# Side-chain changes in a minibinder against a Yersinia proteinase inhibitor

The starting design is a 67-residue minibinder that lays two helices across the alkaline proteinase inhibitor of Yersinia ruckeri. All structures and binding effects described here are predicted by computation, and none is measured.

Target sequence: SSLVLPKVGDLSGQWQLQLNVSGAKICDIELKNTPITPDLIWHASGDTDCLSQLLGSAPQGWRPTPDGIMLTDETGSAVAFFERAQNGYENTLPDDAGVIVLRRVQE

Starting design: KRNRAFYIRKFPGDVAFLRKRLRRKIKRVRAAGGPDAEEEIARAREIFRIDYEVVAPRLLYHLRKLQ

In silico complex, binder last:
Amino acid sequence: SSLVLPKVGDLSGQWQLQLNVSGAKICDIELKNTPITPDLIWHASGDTDCLSQLLGSAPQGWRPTPDGIMLTDETGSAVAFFERAQNGYENTLPDDAGVIVLRRVQE
Amino acid sequence: KRNRAFYIRKFPGDVAFLRKRLRRKIKRVRAAGGPDAEEEIARAREIFRIDYEVVAPRLLYHLRKLQ
Repeated sequence: SSLVLPKVGDLSGQWQLQLNVSGAKICDIELKNTPITPDLIWHASGDTDCLSQLLGSAPQGWRPTPDGIMLTDETGSAVAFFERAQNGYENTLPDDAGVIVLRRVQE
Repeated sequence: KRNRAFYIRKFPGDVAFLRKRLRRKIKRVRAAGGPDAEEEIARAREIFRIDYEVVAPRLLYHLRKLQ
């Protein structure tokens, strides 16, 4: 079977990040269809302080992968990867530290 | 300030991230032991190849921009 890269327009929009534990803070992030690097990396923006606390650094870009969404810095280097799952996109942290869920904002 | 050496030095780390992700995916698939494990591993390797083809053109783009 062939792997198809998701279209940027299908993934762009308003999203939220949250660690999957009770009471965890929700961080807003927008995945834009405006490129940083043509055809390679697109702009991402959001609540910088919330995102930095959750992810270790605030992403400035993003790109689709065949199996998920990569959040990146301004050069395209990975900040965090979120694999497609039933409840959106998930980053499973090591040592049973939890799962960060990337999910579309409903309306 | 970002120069050519900065971007060239980042490239091995960018590739290492992709390799580590692939290795972790293969480990998870094998640990799960499902009936399609080998097909899932082959798909993961193909995904790695696709992602690798993003990293090299990105380096070239940055190097050309600095000329």

Helix 1 runs from the target loop around Thr75 and Ser77, past target Met70 and Phe81, to form salt bridges with target Glu83. Helix 2 covers a nonpolar patch at target Leu3 and Pro66, crosses target Arg63, and reaches the target loop from Thr37 to Ile41. Each mutant is built on and compared with the best design so far, called the reference.

## 1. F17W+I50E+D51S

Binder Phe17, in helix 1, rests on target Met70 and Ala78. In helix 2, Ile50 covers target Leu3 and Pro66, while Asp51 pairs with target Arg63 and lies near target Thr65 and Asp67. The combination is predicted to be neutral and is not kept.

Trp17 extends to target Ala80 and Phe81, and Glu50 takes over the salt bridge that Ser51 cannot make. Relocating the acid may preserve the charge balance, though gains and losses could also cancel.

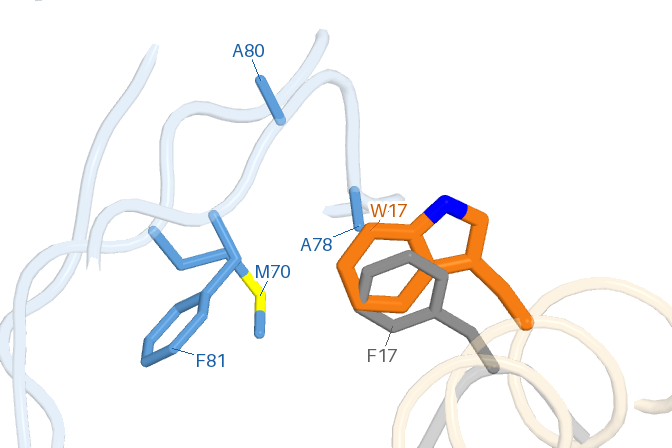
F17W beside target Met70, Ala78, Ala80 and Phe81, with the old side chain gray, the new one orange and target residues blue. Only one of the repeated predictions is pictured each time, with dashes for its possible hydrogen bonds; the text follows the consensus of the predictions, so the two can differ.

## 2. Y7M+K25L

Both changes lie in helix 1, where Tyr7 leans on target Thr75 and Lys25 forms a salt bridge with target Glu83. Predicted binding is much weaker, so the starting design remains the reference.

The mutant cannot be placed reliably on the target. Leucine cannot pair with an acid, and methionine lacks tyrosine's flat ring, so either loss could be responsible.

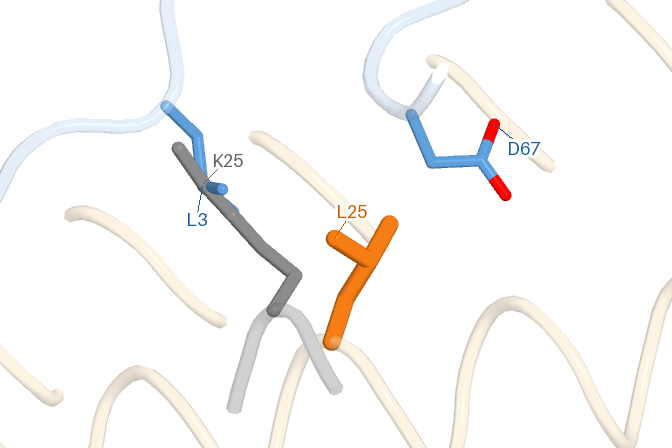
K25L with target Leu3 and Asp67, the old binder superimposed on the new pose.

## 3. R43I

Arg43, in helix 2, lies against target Leu3. This single change is computed to be strongly unfavorable and is discarded.

No dependable binding arrangement emerges. Although isoleucine seems a natural partner for leucine, the site may need arginine's reach or its polar tip near the end of the target chain.

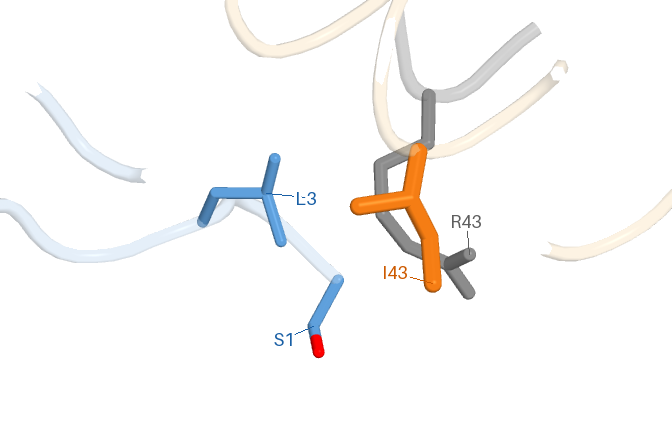
R43I beside target Ser1 and Leu3.

## 4. R2K+Y52F

Arg2, in the binder's opening loop, pairs with target Glu74, whereas Tyr52 in helix 2 has no lasting target contact. Predicted binding is about the same, and the reference stands.

Lys2 keeps the salt bridge and Phe52 stays off the interface, which probably explains why these conservative changes are tolerated.

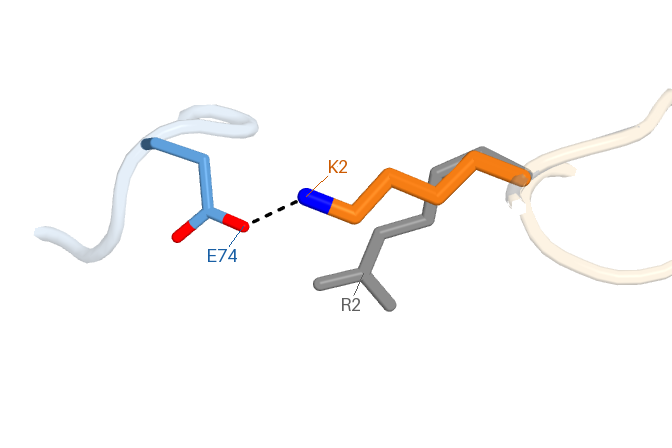
R2K beside target Glu74.

## 5. Y61V+H62Y

Near the end of helix 2, Tyr61 covers target Thr37 and Pro38, and His62 hydrogen-bonds to the backbone of target Thr75. The pair is predicted to be deleterious and is dropped.

Val61 loses touch with the target, and Tyr62 meets target Leu40 instead of Thr75. The binder shifts, breaking its Arg2 salt bridge to target Glu74 and its Asp14 hydrogen bond to target Ser77. The original pair may help hold the whole binder in register.

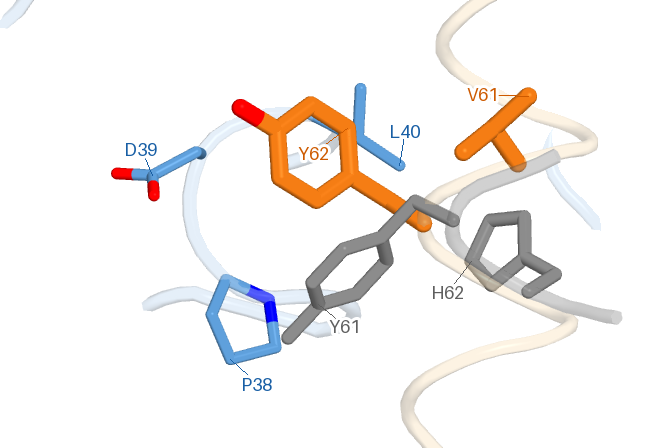
Y61V and H62Y with target Pro38, Asp39 and Leu40, the old binder superimposed on the new pose.

## 6. D51E+V55F+R58I

In helix 2, Asp51 pairs with target Arg63 but sits near the like charge of target Asp67, and Val55 makes no persistent contact. Binder Arg58 touches target Ile41 and hydrogen-bonds to the backbone of target Thr75 and Gly76, close to the positive Arg63. The mutant is computed to be favorable and becomes the reference.

Glu51 keeps the salt bridge without crowding target Asp67, which now pairs with binder Arg21. Ile58 settles against target Leu40 and Ile41, while Phe55 only grazes target Arg63 and Gly76. Reduced repulsion and better nonpolar packing plausibly outweigh the lost hydrogen bonds, although the contributions are not separated here.

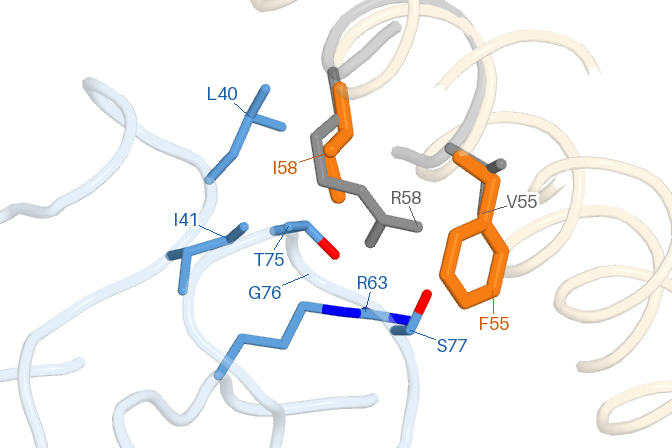
R58I and V55F among target Leu40, Ile41, Arg63, Thr75, Gly76 and Ser77.

## 7. L18V+I50M

Leu18 in helix 1 has no regular target partner, and binder Ile50 sits on target Leu3 and Pro66. These changes are predicted to be neutral and are not carried forward.

Met50 covers the same patch, and Val18 just brushes target Met70. Another nonpolar side chain of moderate size appears to serve equally well at position 50.

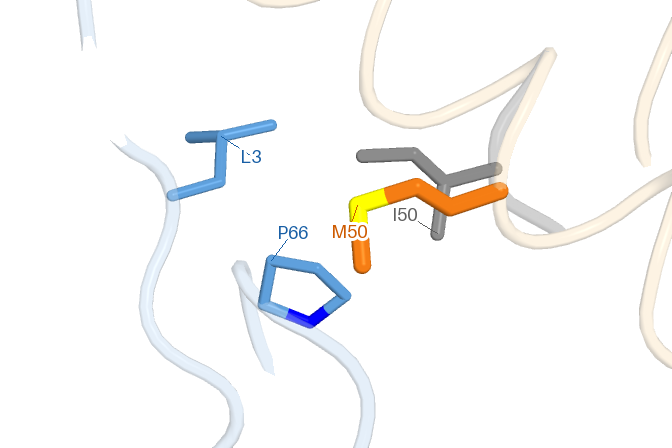
I50M beside target Leu3 and Pro66.

## 8. K10N+R21S+V54Q

Binder Lys10 touches target Thr75 and hydrogen-bonds to target Ser77, binder Arg21 engages target Asp67 and Phe81, and binder Val54 rests against target Arg63. Predicted binding is far weaker, leaving the reference unchanged.

The modelled complex is too uncertain to assign contacts. Shorter side chains at 10 and 21 may fail to reach their partners, and polar glutamine may fit poorly at 54.

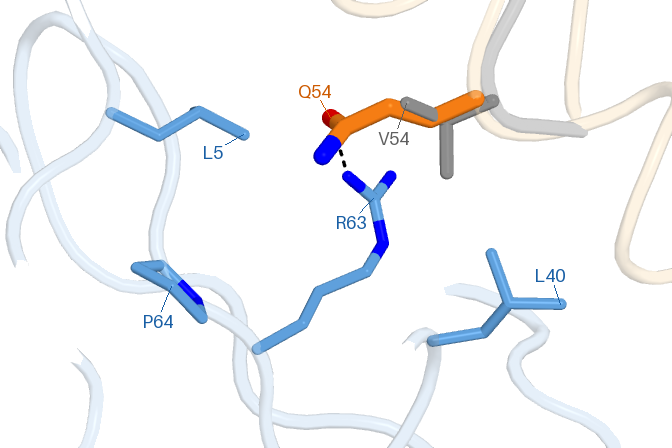
V54Q among target Leu5, Leu40, Arg63 and Pro64.

## 9. A16K+R24K+K65Q

Ala16 in helix 1 and Lys65 in helix 2 make no sustained target contact, and binder Arg24 only skims target Pro94. The computed effect is neutral, so the reference is retained.

None of the new side chains engages the target steadily, consistent with peripheral positions that tolerate polar replacements.

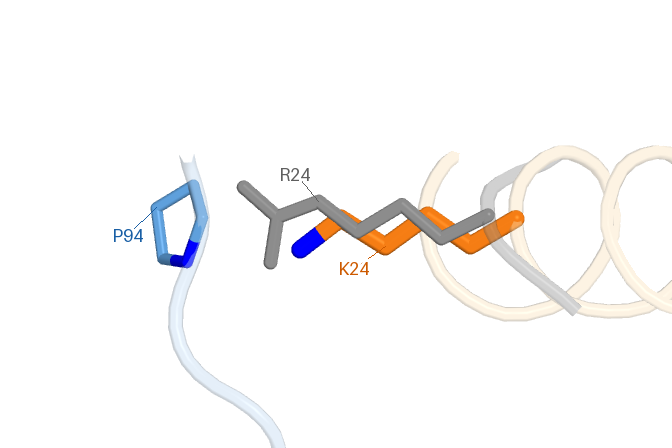
R24K near target Pro94.

## 10. I47N+I50W+V54W

Along helix 2, Ile47 and Ile50 share target Leu3 and Pro66, with Ile47 also touching target Asp67 and Val54 meeting target Arg63. The set is predicted to be severely deleterious and is rejected.

No trustworthy pose results. Asparagine puts a polar group on a nonpolar patch, and the tryptophans may be too bulky for the helix to seat, but no single change can be blamed.

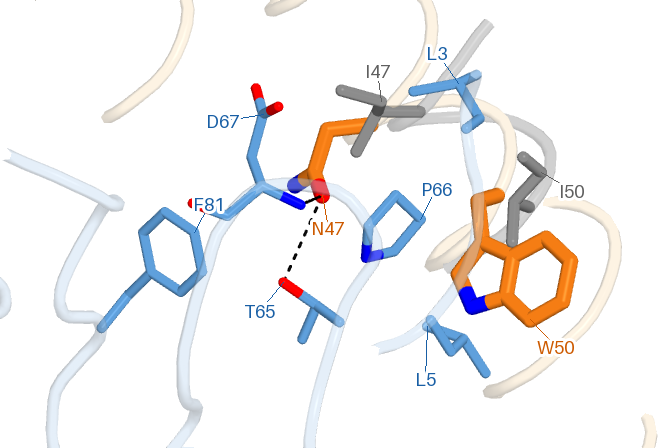
I47N and I50W among target Leu3, Leu5, Thr65, Pro66, Asp67 and Phe81.

## 11. A37V+A56R

Both alanines belong to helix 2, and neither has a stable contact with the target. Predicted binding is stronger, and this mutant becomes the reference.

Val37 and Arg56 also stay off the interface, so the contacts do not explain the gain. An effect on the binder's own fold or overall charge is possible.

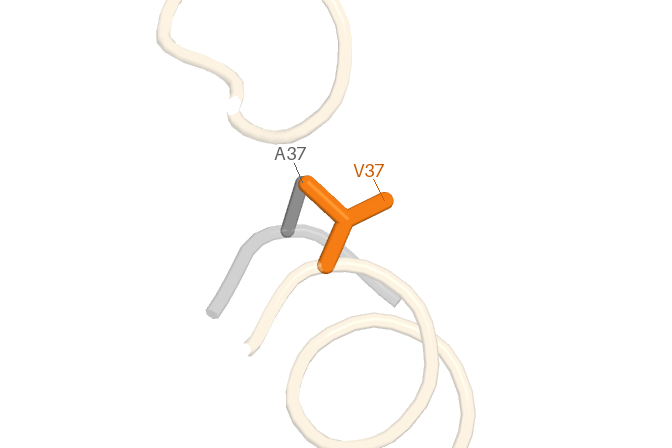
A37V, with no target residue close enough to be drawn.

## 12. D14I+R24L+F55Q

Binder Asp14 hydrogen-bonds to target Ser77. Binder Arg24 grazes target Pro94, and binder Phe55 lightly touches target Arg63, Gly76 and Ser77. The changes are computed to be unfavorable and are set aside.

Ile14 still touches target Ser77 but loses the hydrogen bond, while Leu24 and Gln55 make little or no contact. Binder Val54 also loses its packing against target Arg63. Either lost interaction could contribute to the decline.

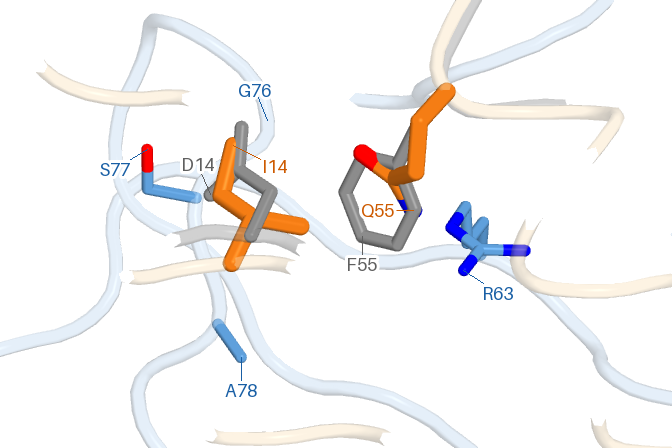
D14I and F55Q with target Arg63, Gly76, Ser77 and Ala78.

## 13. F55V

This change restores the starting valine in place of binder Phe55, which makes only glancing contact with target Arg63, Gly76 and Ser77. It is predicted to be beneficial and is adopted into the reference.

Val55 scarcely reaches target Arg63, and binder Arg43 gains a hydrogen bond to target Ser1. The ring apparently adds bulk without useful packing, suggesting that mutant 6 owes its gain to D51E, R58I or both.

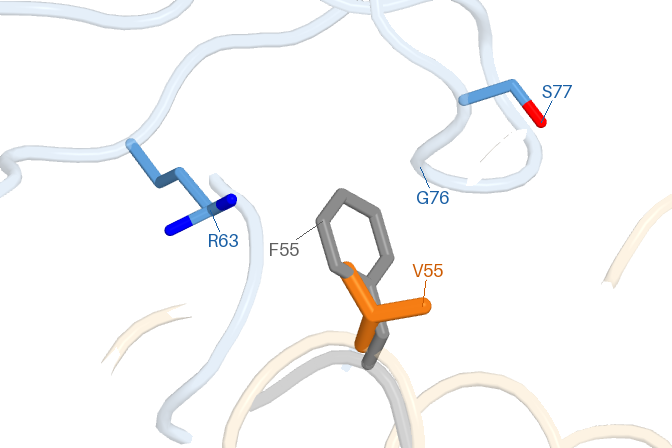
F55V beside target Arg63, Gly76 and Ser77.

## 14. E51S

Binder Glu51 forms a salt bridge with target Arg63 and lies against target Thr65. With serine, predicted binding is essentially unchanged, and the reference keeps glutamate.

Ser51 gives up those contacts and merely brushes target Pro66. The salt bridge seems to bring little net benefit, perhaps because pairing charges also means stripping water from them.

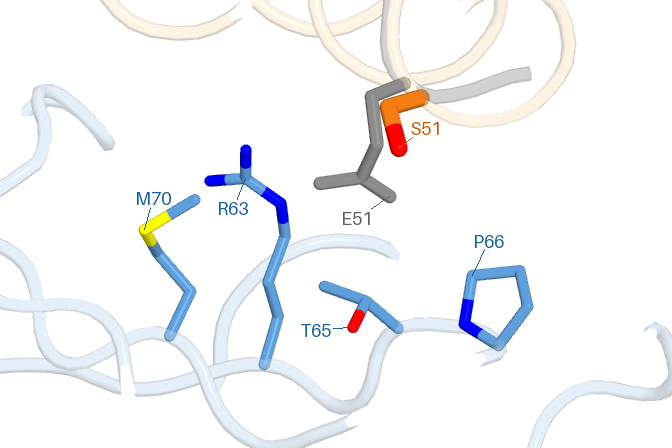
E51S among target Arg63, Thr65, Pro66 and Met70.

## 15. Y7S+R43W+V54W

Binder Tyr7 rests on target Thr75, binder Arg43 engages target Ser1 and Leu3, and binder Val54 meets target Arg63. The mutant is computed to be highly unfavorable and is not kept.

Trp43 spreads over target Ser1 to Leu3, and Trp54 reaches target Leu5 and Leu40. Meanwhile, Ser7 hardly contacts target Thr75, and binder Arg2 and Lys10 lose their polar links to that loop. Bulk on helix 2 may disturb helix 1, or removing the tyrosine may loosen it directly.

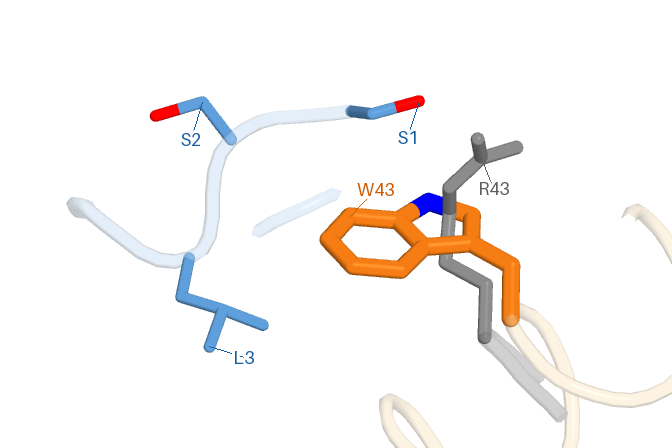
R43W beside target Ser1, Ser2 and Leu3.

## 16. R2Y+I50Y

Binder Arg2 pairs with target Glu74, and binder Ile50 covers target Leu3 and Pro66. Predicted binding is much weaker, and the reference stands.

Tyr2 finds no steady partner. Tyr50 adds contact with target Leu5, but binder Tyr7 leaves target Thr75, and binder Lys10 loses its hydrogen bonds to that loop. As in mutant 15, extra aromatic packing seems unable to repay the losses around target Glu74 to Ser77.

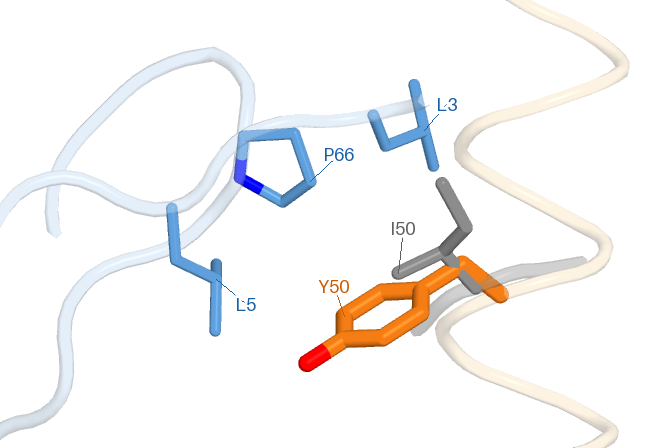
I50Y beside target Leu3, Leu5 and Pro66.

## The resulting design and what the target wants

The best design is mutant 13, which carries A37V+D51E+A56R+R58I relative to the start. Its predicted binding is far stronger than that of the starting design, and its interface is modelled with confidence.

Final design: KRNRAFYIRKFPGDVAFLRKRLRRKIKRVRAAGGPDVEEEIARAREIFRIEYEVVRPILLYHLRKLQ

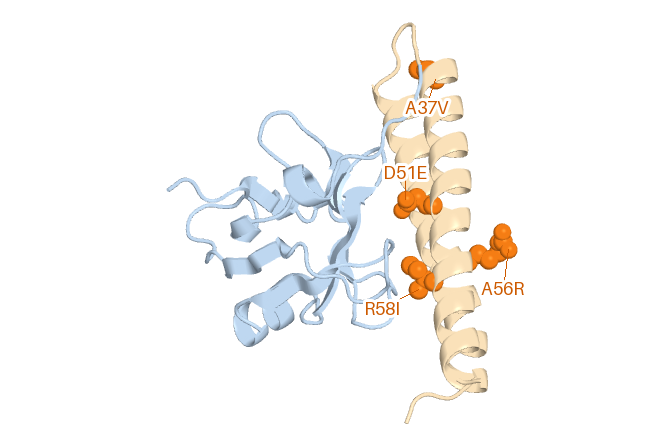
The whole final complex, with the target pale blue, the binder pale orange and side chains that differ from the start as orange spheres.

The predictions favor a largely polar grip on the target loop from Glu74 to Ser77. This uses arginine or lysine at binder position 2, packing from Tyr7, and hydrogen bonds from Lys10, Asp14 and His62. Further along helix 1, an aromatic residue at 17 covers target Met70, Ala78 and Phe81, while basic residues at 21, 25 and 28 meet target Asp67 and Glu83.

On helix 2, the predictions favor arginine at 43, moderately sized nonpolar residues at 47 and 50 over target Leu3 and Pro66, and valines at 54 and 55. Binder Ile58 suits target Leu40 and Ile41, and binder Tyr61 covers target Thr37 and Pro38. Position 51 accepts glutamate or serine, and binder Val37 and Arg56 are favored as a pair without evident contacts.

The predictions argue against isoleucine at 43, phenylalanine at 55 and, less directly, large aromatics at 50 or 54, like charges beside target Arg63 or Asp67, and removal of helix 1's polar contacts. Most of these preferences come from combined changes and remain inferences, with only positions 43, 51 and 55 tested alone.